# Fitting an antibody to a bacterial thioredoxin

How does one antibody accommodate acidic, basic and greasy side chains crowded onto the same surface? Charged groups need partners to replace the water they lose, while nonpolar groups need a close fit. That is the problem posed by this site on the thiol reductase thioredoxin of the Bacillus cereus group.

Target sequence: MIILLCIAIFIEKKQDRIAEKDYYSNTISFSDLRKNIGDKKEQIVYFYQTSCIHCKKVSPIIVPLAKKLGIDMKVINIENVDSVWDEYNIVGTPTIIHFKDGKEKGRISGENSSREFKKWFAQIKVK

Starting antibody Fv: VH: QVQLVQSGAEVKKPGASVKVSCKASGYTITSYNMHWVRQAPGQGLEWMGRISRYLDLKKYAPRLQDRVTMTRDTSTSTVYMELSSLRSEDTAVYYCARIRLRSPDSYWGQGTTVTVSS VL: DVVMTQSPLSLPVTLGQPASISCKSSQSVQFWDGDNWLHWFQQRPGQSPRRLIYKASNRDSGVPDRFSGSGSGTDFTLKISRVEAEDVGVYYCMQSFHEPWTFGQGTRLEIK

A model of the two together, with the target as the first chain:
């Protein structure tokens, strides 16, 4: 019982490290995000948590999609950073927010189909 | 101890502006959002908007966005709410509040009565 | 805007008896992870509001355990297991899932 739980925890930690390499390498710091918003630079930011089951399902869809569409989507881990949740009024993860001209232009949250994400990213490119 | 102390009561004529201050102590005001909530006499609560903890990222209720401005002065640890083009229906008690939605801490100022009368 | 509808609007209660307040939202305030972005506030006579419950069921610091919140999606309830004299005031639900944040119209709790 205890040994099986330890093995499961170890496997989960290894999977988290693999996902970090594959989907979460294009990071931005909180300070750089705030600076870029203040400078009115366009930012497309994926807010996630390592423990987030829905993020594990969504990241393999949206990270390659953003690359394919030429969208520089930054990623930022908000696990255990309660103040950031409040700062951007994040009600859950996954959440992608589009910032432009010092403002939030739109967001998409939760599990969505590949088609819904494509539509949302297409709307960003027009805006 | 976290405290939010607001400026005193105001009496204004229609068409004027009011600027309410909220002085924070016991924490660094750039670490938390500040919200403004008002309550007309005998009425419920209305969220007016917030100013983010950093870089003046602001969100206002759509009903008020053309008339409300929220600002912050970090050197005095004070947040301000200014409401312009005042009308009689703006008569209310105005509260500043530090509200966190994922943790048990919530702090409110004592309220500032603004009376708009002709 | 999301409309928050409370019932009853007036709630006279005998000391020591339970009280229950309903809050219904015009749109869901529940996220995919199951979190409900519904909060309860108390305003005693002449005082600033005080939050009692956040995210439907979590008590704030210093809130007595006779207060409890429940519900999901669009239907929420605040319960007081045994009403005390200090519980007199107006109770508001508030949702923070959709912007603007919106409050219910309030439930006035009085001792009969």

All structures and outcomes here are a model's predictions, unverified by experiment. Numbering is sequential along each chain. Antibody residues are labelled heavy or light, and all others belong to the target. Each round mutates the working design, meaning the best so far.

## Round 1

The heavy chain takes L to H at position 55 and L to S at position 101. Heavy L55 rests against target R34, and heavy L101 hydrogen bonds to D86 through its backbone. Under this variant, predicted binding is essentially unaffected, and the working design stays.

Histidine still meets R34, serine keeps the backbone bond, and nearby contacts appear with D82, D86 and E87. A backbone bond needs no particular side chain, which may explain the tolerance for serine.

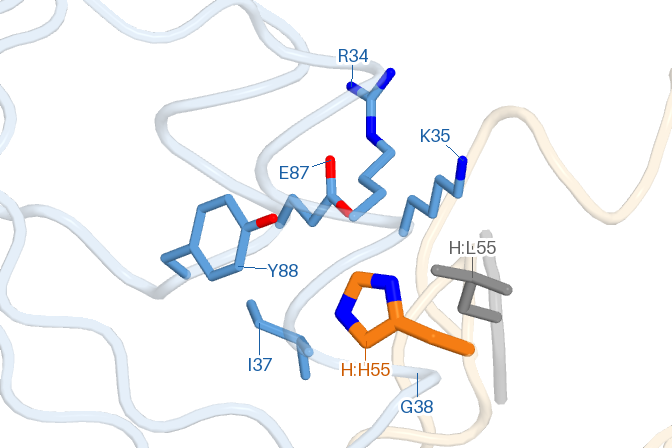
L to H at heavy position 55, with the old side chain gray, the new one orange, and target residues including R34 and I37 blue. Throughout, dashed lines are the polar contacts of just the one model drawn; the description keeps to bonds found in a majority of the models.

## Round 2

Two changes are made: L to F at heavy position 55, beside R34, and F to L at light position 31, whose ring covers V91, G92, T93, S109 and G110. The predicted outcome is a steep decline, and both are dropped.

The model cannot place the antibody confidently. A flat ring may suit that glycine-rich surface better than leucine, though the bulkier heavy residue could also be responsible.

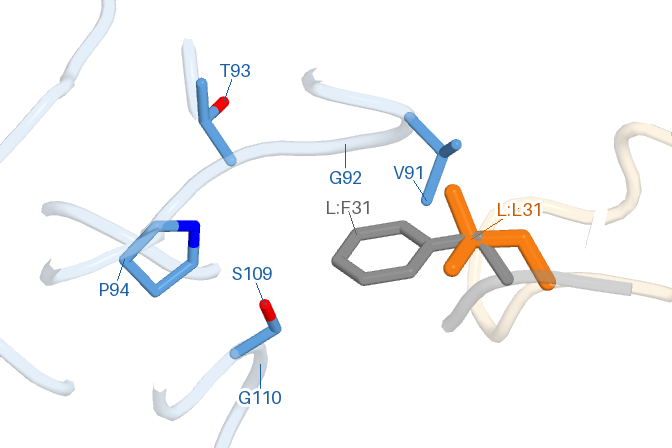
F to L at light position 31, beside target V91, G92 and T93.

## Round 3

The heavy chain takes S to H at position 52, R to N at 100 and R to H at 102, alongside F to H at light position 31. The serine grazes E87, both arginines pair with D82, and the phenylalanine covers the V91 patch. With these introduced, the predicted complex is far weaker, so none is kept.

No reliable arrangement emerges. Removing positive charge opposite an acidic helix is one plausible cause.

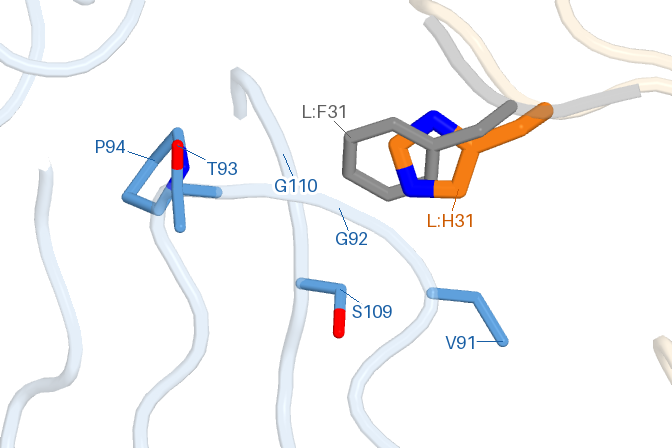
F to H at light position 31, near target V91, S109 and G110.

## Round 4

This round combines heavy R to K at position 53, L to E at 101 and S to D at 103 with light F to Y at 97. Heavy R53 pairs with E87, heavy L101 bonds to D86, heavy S103 has no steady partner, and light F97 touches V91. Under this variant, interaction is predicted to be strongly disfavoured, and it is discarded.

Its geometry is uncertain, but the added carboxylates may be repelled by D82 and D86.

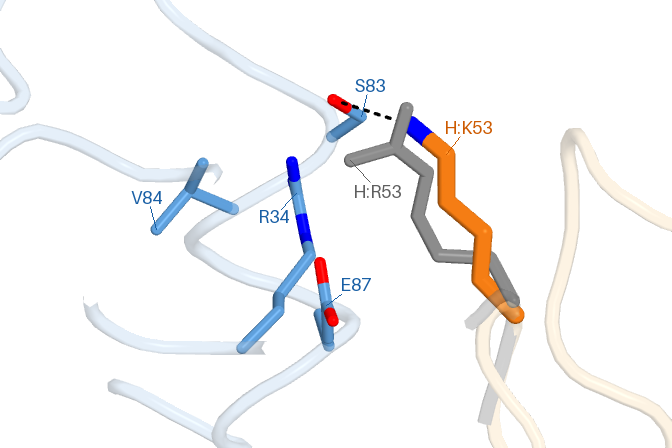
R to K at heavy position 53, with target R34, S83 and E87.

## Round 5

Two heavy mutations are made: R to K at position 53 and R to N at position 100. These arginines form salt bridges with E87 and D82, respectively. The computed outcome is a large decline, leaving the working design unchanged.

There are no trustworthy new contacts to inspect. Lysine keeps the charge but lacks arginine's broad hydrogen-bonding tip, while asparagine loses both charge and reach. Either could matter.

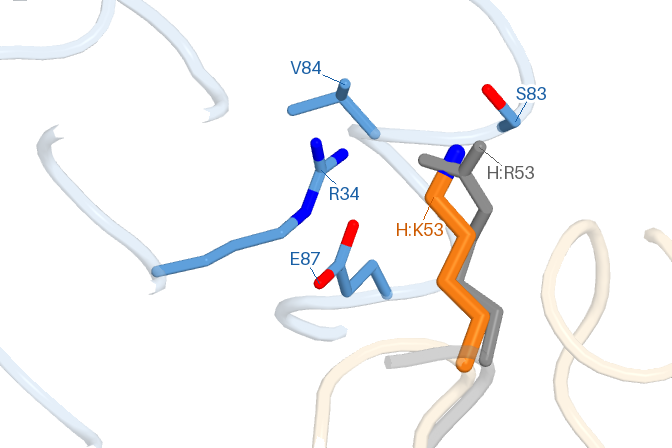
R to K at heavy position 53, overlaid on the earlier design's pose near target R34 and E87.

## Round 6

The heavy chain takes Y to E at position 54 and R to A at position 100. The tyrosine leans on R34, and the arginine pairs with D82. When both mutations are introduced, the predicted complex is tighter, and this becomes the working design.

Heavy E54 forms a salt bridge with R34, while heavy A100 only brushes D86. Heavy N33 gains a bond to the E87 backbone, and heavy R102 settles against D82. The new charge pair may help, and arginine at heavy 100 appears dispensable in this setting.

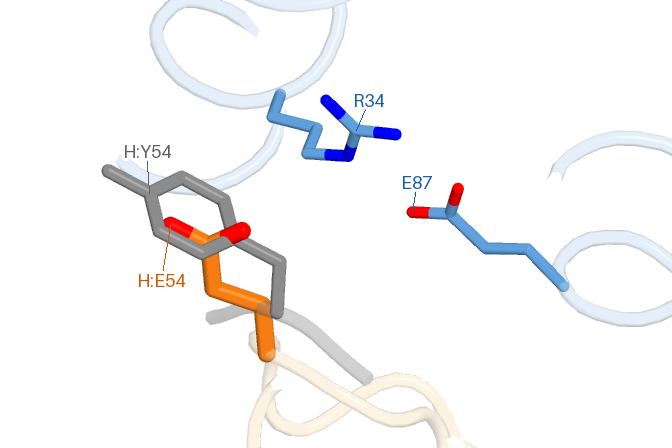
Y to E at heavy position 54, beside target R34 and E87.

## Round 7

Heavy R to L at position 53 and L to G at 55 join light F to H at 31 and S to T at 96. The heavy residues contact E87, R34 and I37, light F31 covers the V91 patch, and light S96 skims N89 and V91. Under this variant, modelled interaction is strongly disfavoured, and nothing carries forward.

The antibody finds no dependable placement. Losing both a salt bridge and nonpolar surface could account for that.

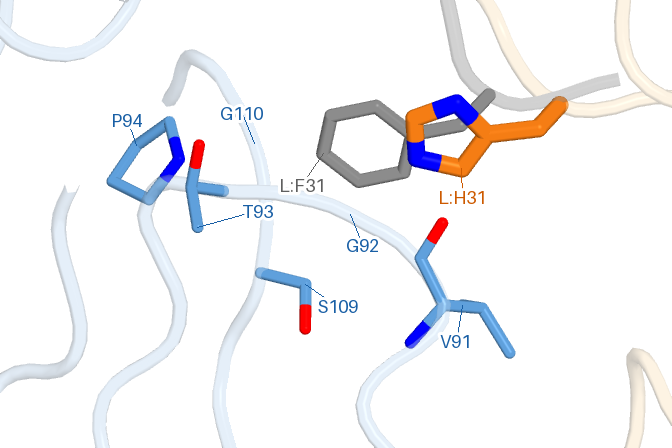
F to H at light position 31, with target G92, T93 and G110.

## Round 8

Four changes are made: heavy S to N at position 52, A to R at 100 and L to R at 101, plus light F to M at 97. The serine has no stable contact, the alanine grazes D86, the leucine's backbone bonds to D86, and the phenylalanine touches V91. Predicted binding improves, and all four enter the working design.

Heavy N52 bonds to the E87 backbone, and both arginines form salt bridges with D86. Heavy R101 also reaches N89 and the backbones of W85 and I90. Light M97 stays against V91, and light W32 gains a backbone bond to target H54. The richer polar network may help, but no single mutation can take the credit.

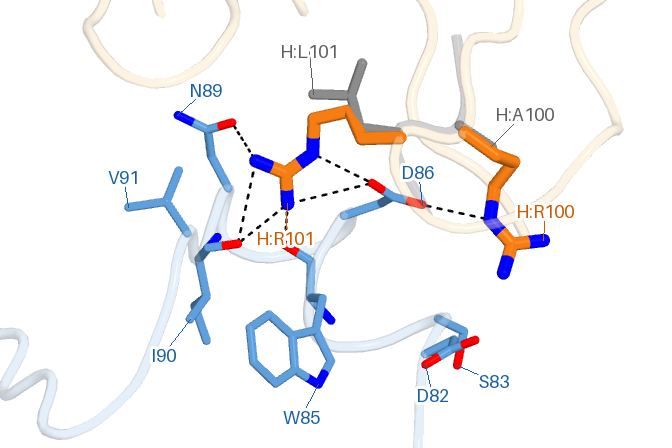
L to R at heavy position 101 and A to R at 100, near target W85, D86 and N89.

## Round 9

R to K at heavy position 100 accompanies W to E at light position 101. The arginine pairs with D86, and the tryptophan lightly contacts N89. With these introduced, the predicted complex is weaker, and neither is kept.

Lysine loses the salt bridge, glutamate finds no lasting partner, and heavy R102 loses its packing against D82. Lysine's shorter reach may contribute, as may removing a ring that could support neighbouring loops.

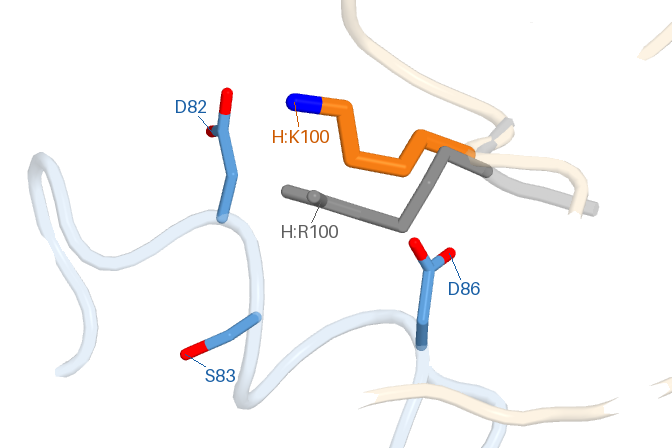
R to K at heavy position 100, with target D82, S83 and D86.

## Round 10

The mutations are R to P at heavy position 101 and N to D at light position 36. The arginine bonds to W85, D86, N89 and I90, while the asparagine has no regular target contact. Under this variant, predicted interaction is disfavoured, so the working design stands.

Proline only grazes D86 and N89, and light D36 remains unengaged. Proline lacks a backbone NH, so losing the backbone bond to D86 may outweigh contacts gained around E87 and R34.

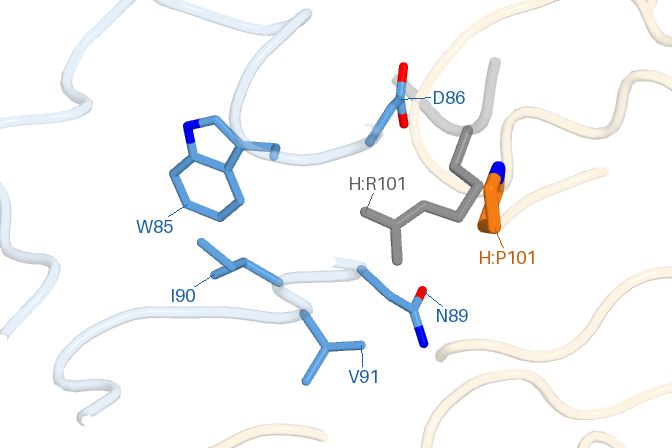
R to P at heavy position 101, beside target D86 and N89.

## Round 11

Two changes are made: L to I at heavy position 57 and E to T at light position 99. The leucine nestles among target I37, Y88, F99 and K103, and the glutamate hydrogen bonds to N89. The predicted outcome is a sharp decline, and both are rejected.

The model settles on no convincing complex. Isoleucine branches closer to the backbone and may fit poorly, or threonine may be too short to reach N89.

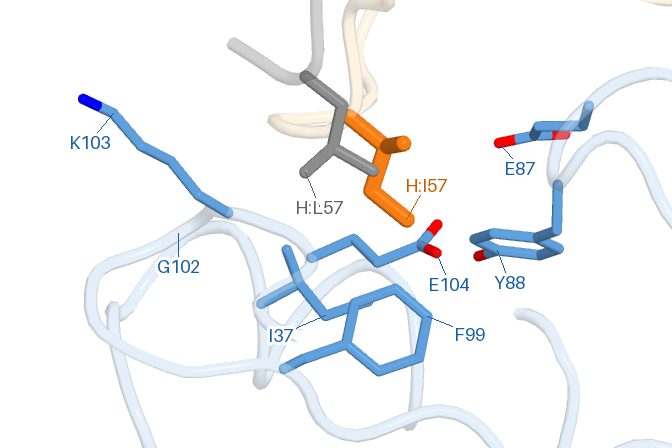
L to I at heavy position 57, among target I37, Y88, F99 and K103.

## Round 12

The heavy chain takes N to R at position 52, R to E at 53, R to F at 100 and R to A at 102. The asparagine bonds to the E87 backbone, and the arginines pair with E87, D86 and D82, respectively. When these are introduced, the computed complex is much weaker, and the variant is dropped.

Its contacts cannot be read confidently. Stripping the acidic helix of its partners and placing glutamate opposite E87 are likely causes.

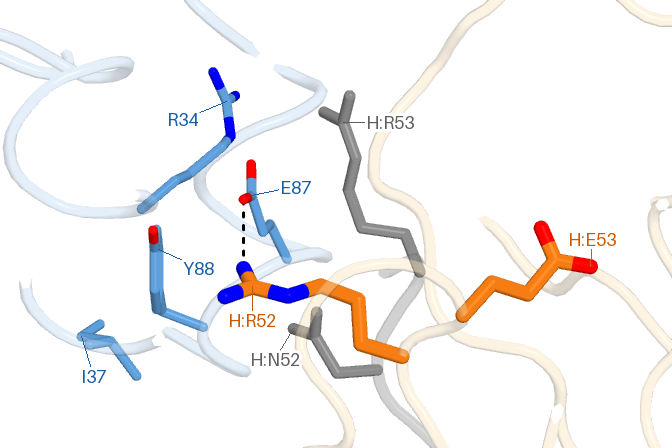
N to R at heavy position 52 and R to E at 53, near target R34 and E87.

## Round 13

R to L at heavy position 101 comes with D to Q at light position 33. The arginine holds its network around D86 and N89, while the aspartate skims target H54 and G92. Under this variant, predicted interaction is favoured, and it becomes the working design.

Leucine keeps only the backbone bond to D86, glutamine has no steady partner, and light W32 loses its bond to target H54. The contacts do not explain the gain.

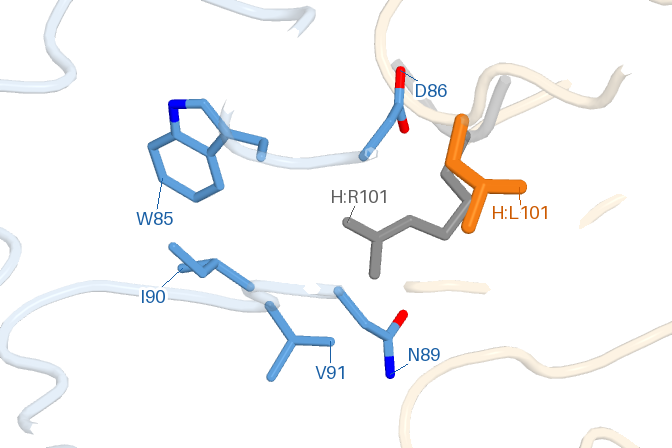
R to L at heavy position 101, with target W85, D86 and N89.

## Round 14

Two changes are made: E to L at heavy position 54 and W to F at light position 32. The glutamate now rests on R34 without a salt bridge, and the tryptophan lies against target H54, G110 and E111. Predicted binding is about the same, so the working design stays.

Phenylalanine keeps the tryptophan's partners. Heavy L54 touches R34 and I37 as heavy L55 releases them, suggesting that one leucine stands in for the other.

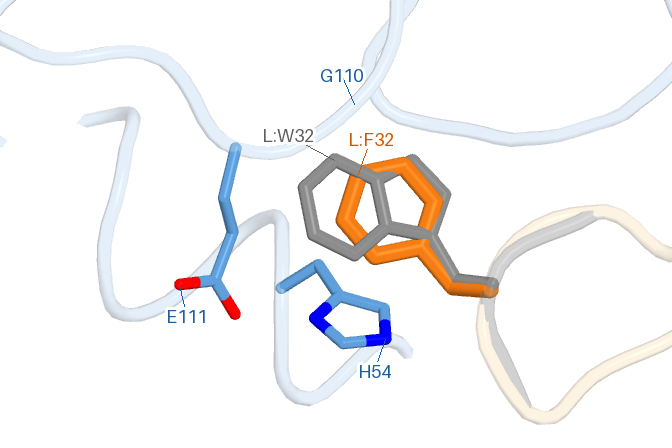
W to F at light position 32, beside target H54, G110 and E111.

## Round 15

The heavy chain takes L to K at position 57 and S to H at position 103. The leucine occupies the pocket around Y88, and the serine brushes D82. With both introduced, the predicted complex is far weaker, and neither is retained.

Lysine touches only I37, histidine finds no steady contact, and heavy R100 loses its salt bridge. A positive charge probably suits this largely nonpolar pocket poorly, especially beside target K103.

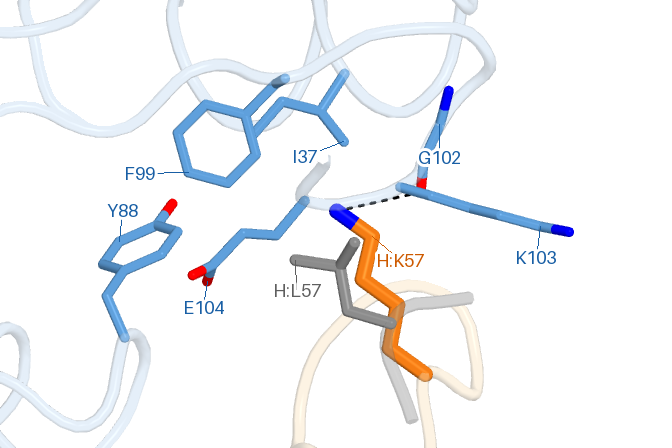
L to K at heavy position 57, among target I37, Y88 and K103.

## Round 16

R to I at heavy position 53 joins W to Y at light position 37. The arginine pairs with E87, while the framework tryptophan touches W85 and V91 and bonds to the V91 backbone. Under this variant, predicted interaction is strongly disfavoured, and it is set aside.

Isoleucine disengages, tyrosine keeps V91 but loses W85, and heavy L57 slips from target Y88 and F99. The missing salt bridge, the smaller ring or both may unsettle the wider interface.

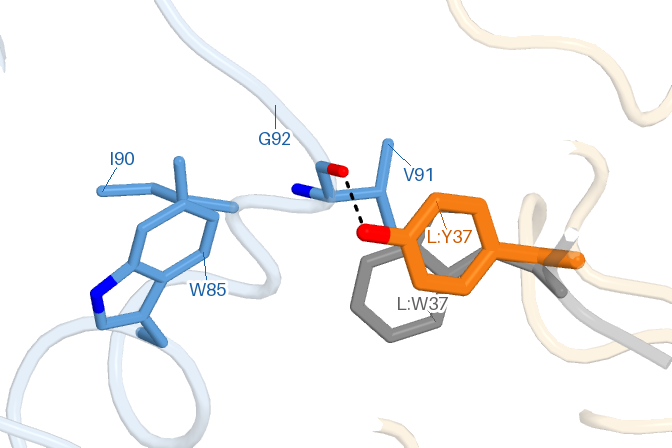
W to Y at light position 37, near target W85 and V91.

## Round 17

Two heavy mutations are made: E to Y at position 54 and L to F at position 55. Both old residues touch R34, and the leucine also meets I37. The predicted outcome is a large decline, and both are dropped.

Tyrosine stays against R34, but phenylalanine contacts G38 instead. It also appears in round 2's decline, hinting that a ring fits poorly here, although neither round isolates it.

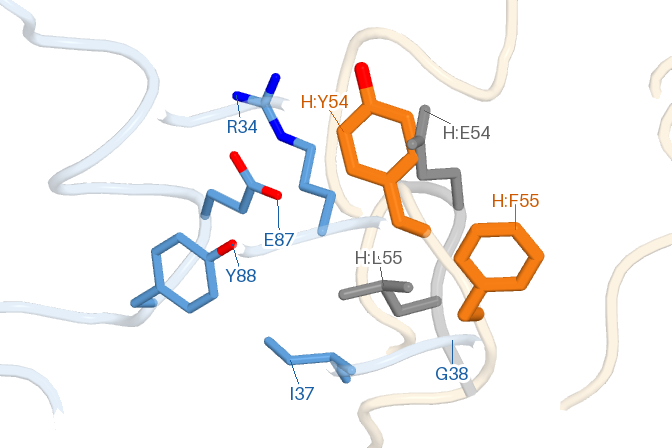
L to F at heavy position 55 and E to Y at 54, beside target R34, I37 and G38.

## The resulting design

The best design comes from round 13: VH: QVQLVQSGAEVKKPGASVKVSCKASGYTITSYNMHWVRQAPGQGLEWMGRINRELDLKKYAPRLQDRVTMTRDTSTSTVYMELSSLRSEDTAVYYCARIRLRSPDSYWGQGTTVTVSS VL: DVVMTQSPLSLPVTLGQPASISCKSSQSVQFWQGDNWLHWFQQRPGQSPRRLIYKASNRDSGVPDRFSGSGSGTDFTLKISRVEAEDVGVYYCMQSMHEPWTFGQGTRLEIK

Its predicted binding is far better than the start's, with a confidently modelled interface. It carries heavy S to N at position 52 and Y to E at 54, plus light D to Q at 33 and F to M at 97. Heavy positions 100 and 101 are back to their original residues.

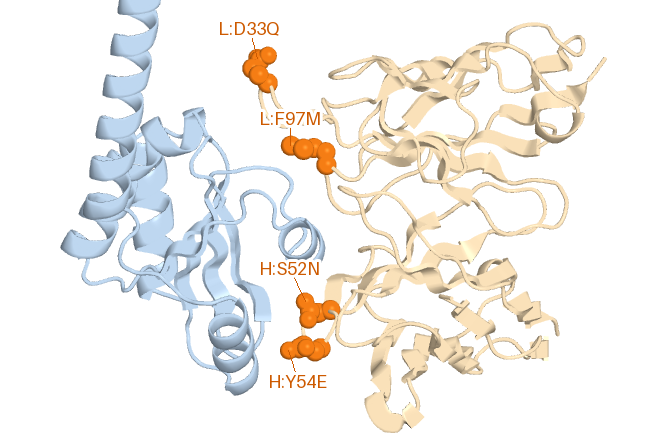
The final complex, with the target pale blue, the antibody pale orange, and side chains that differ from the start as orange spheres.

## What this target wants

Because mutations always come in groups, individual preferences remain inferences. Along the acidic helix, the predictions favour arginines at heavy 53 and 102, facing E87 and D82. Heavy R100 pairs with D86, though one improved design does without it. Heavy N33, heavy N52 and light E99 supply hydrogen bonds, and heavy 101 seems to need its backbone bond more than a charged side chain.

The favoured packing uses leucine at heavy 57 in the Y88 pocket, phenylalanine at light 31 over the V91 patch, and tryptophan at light 37 against W85 and V91. Light 97 accepts methionine or phenylalanine, light 32 tryptophan or phenylalanine, and heavy 54 glutamate or leucine.

The predictions argue against replacing heavy R53 or light F31, or adding acids opposite the acidic helix. They also caution against proline at heavy 101, phenylalanine at heavy 55, and lysine or isoleucine at heavy 57.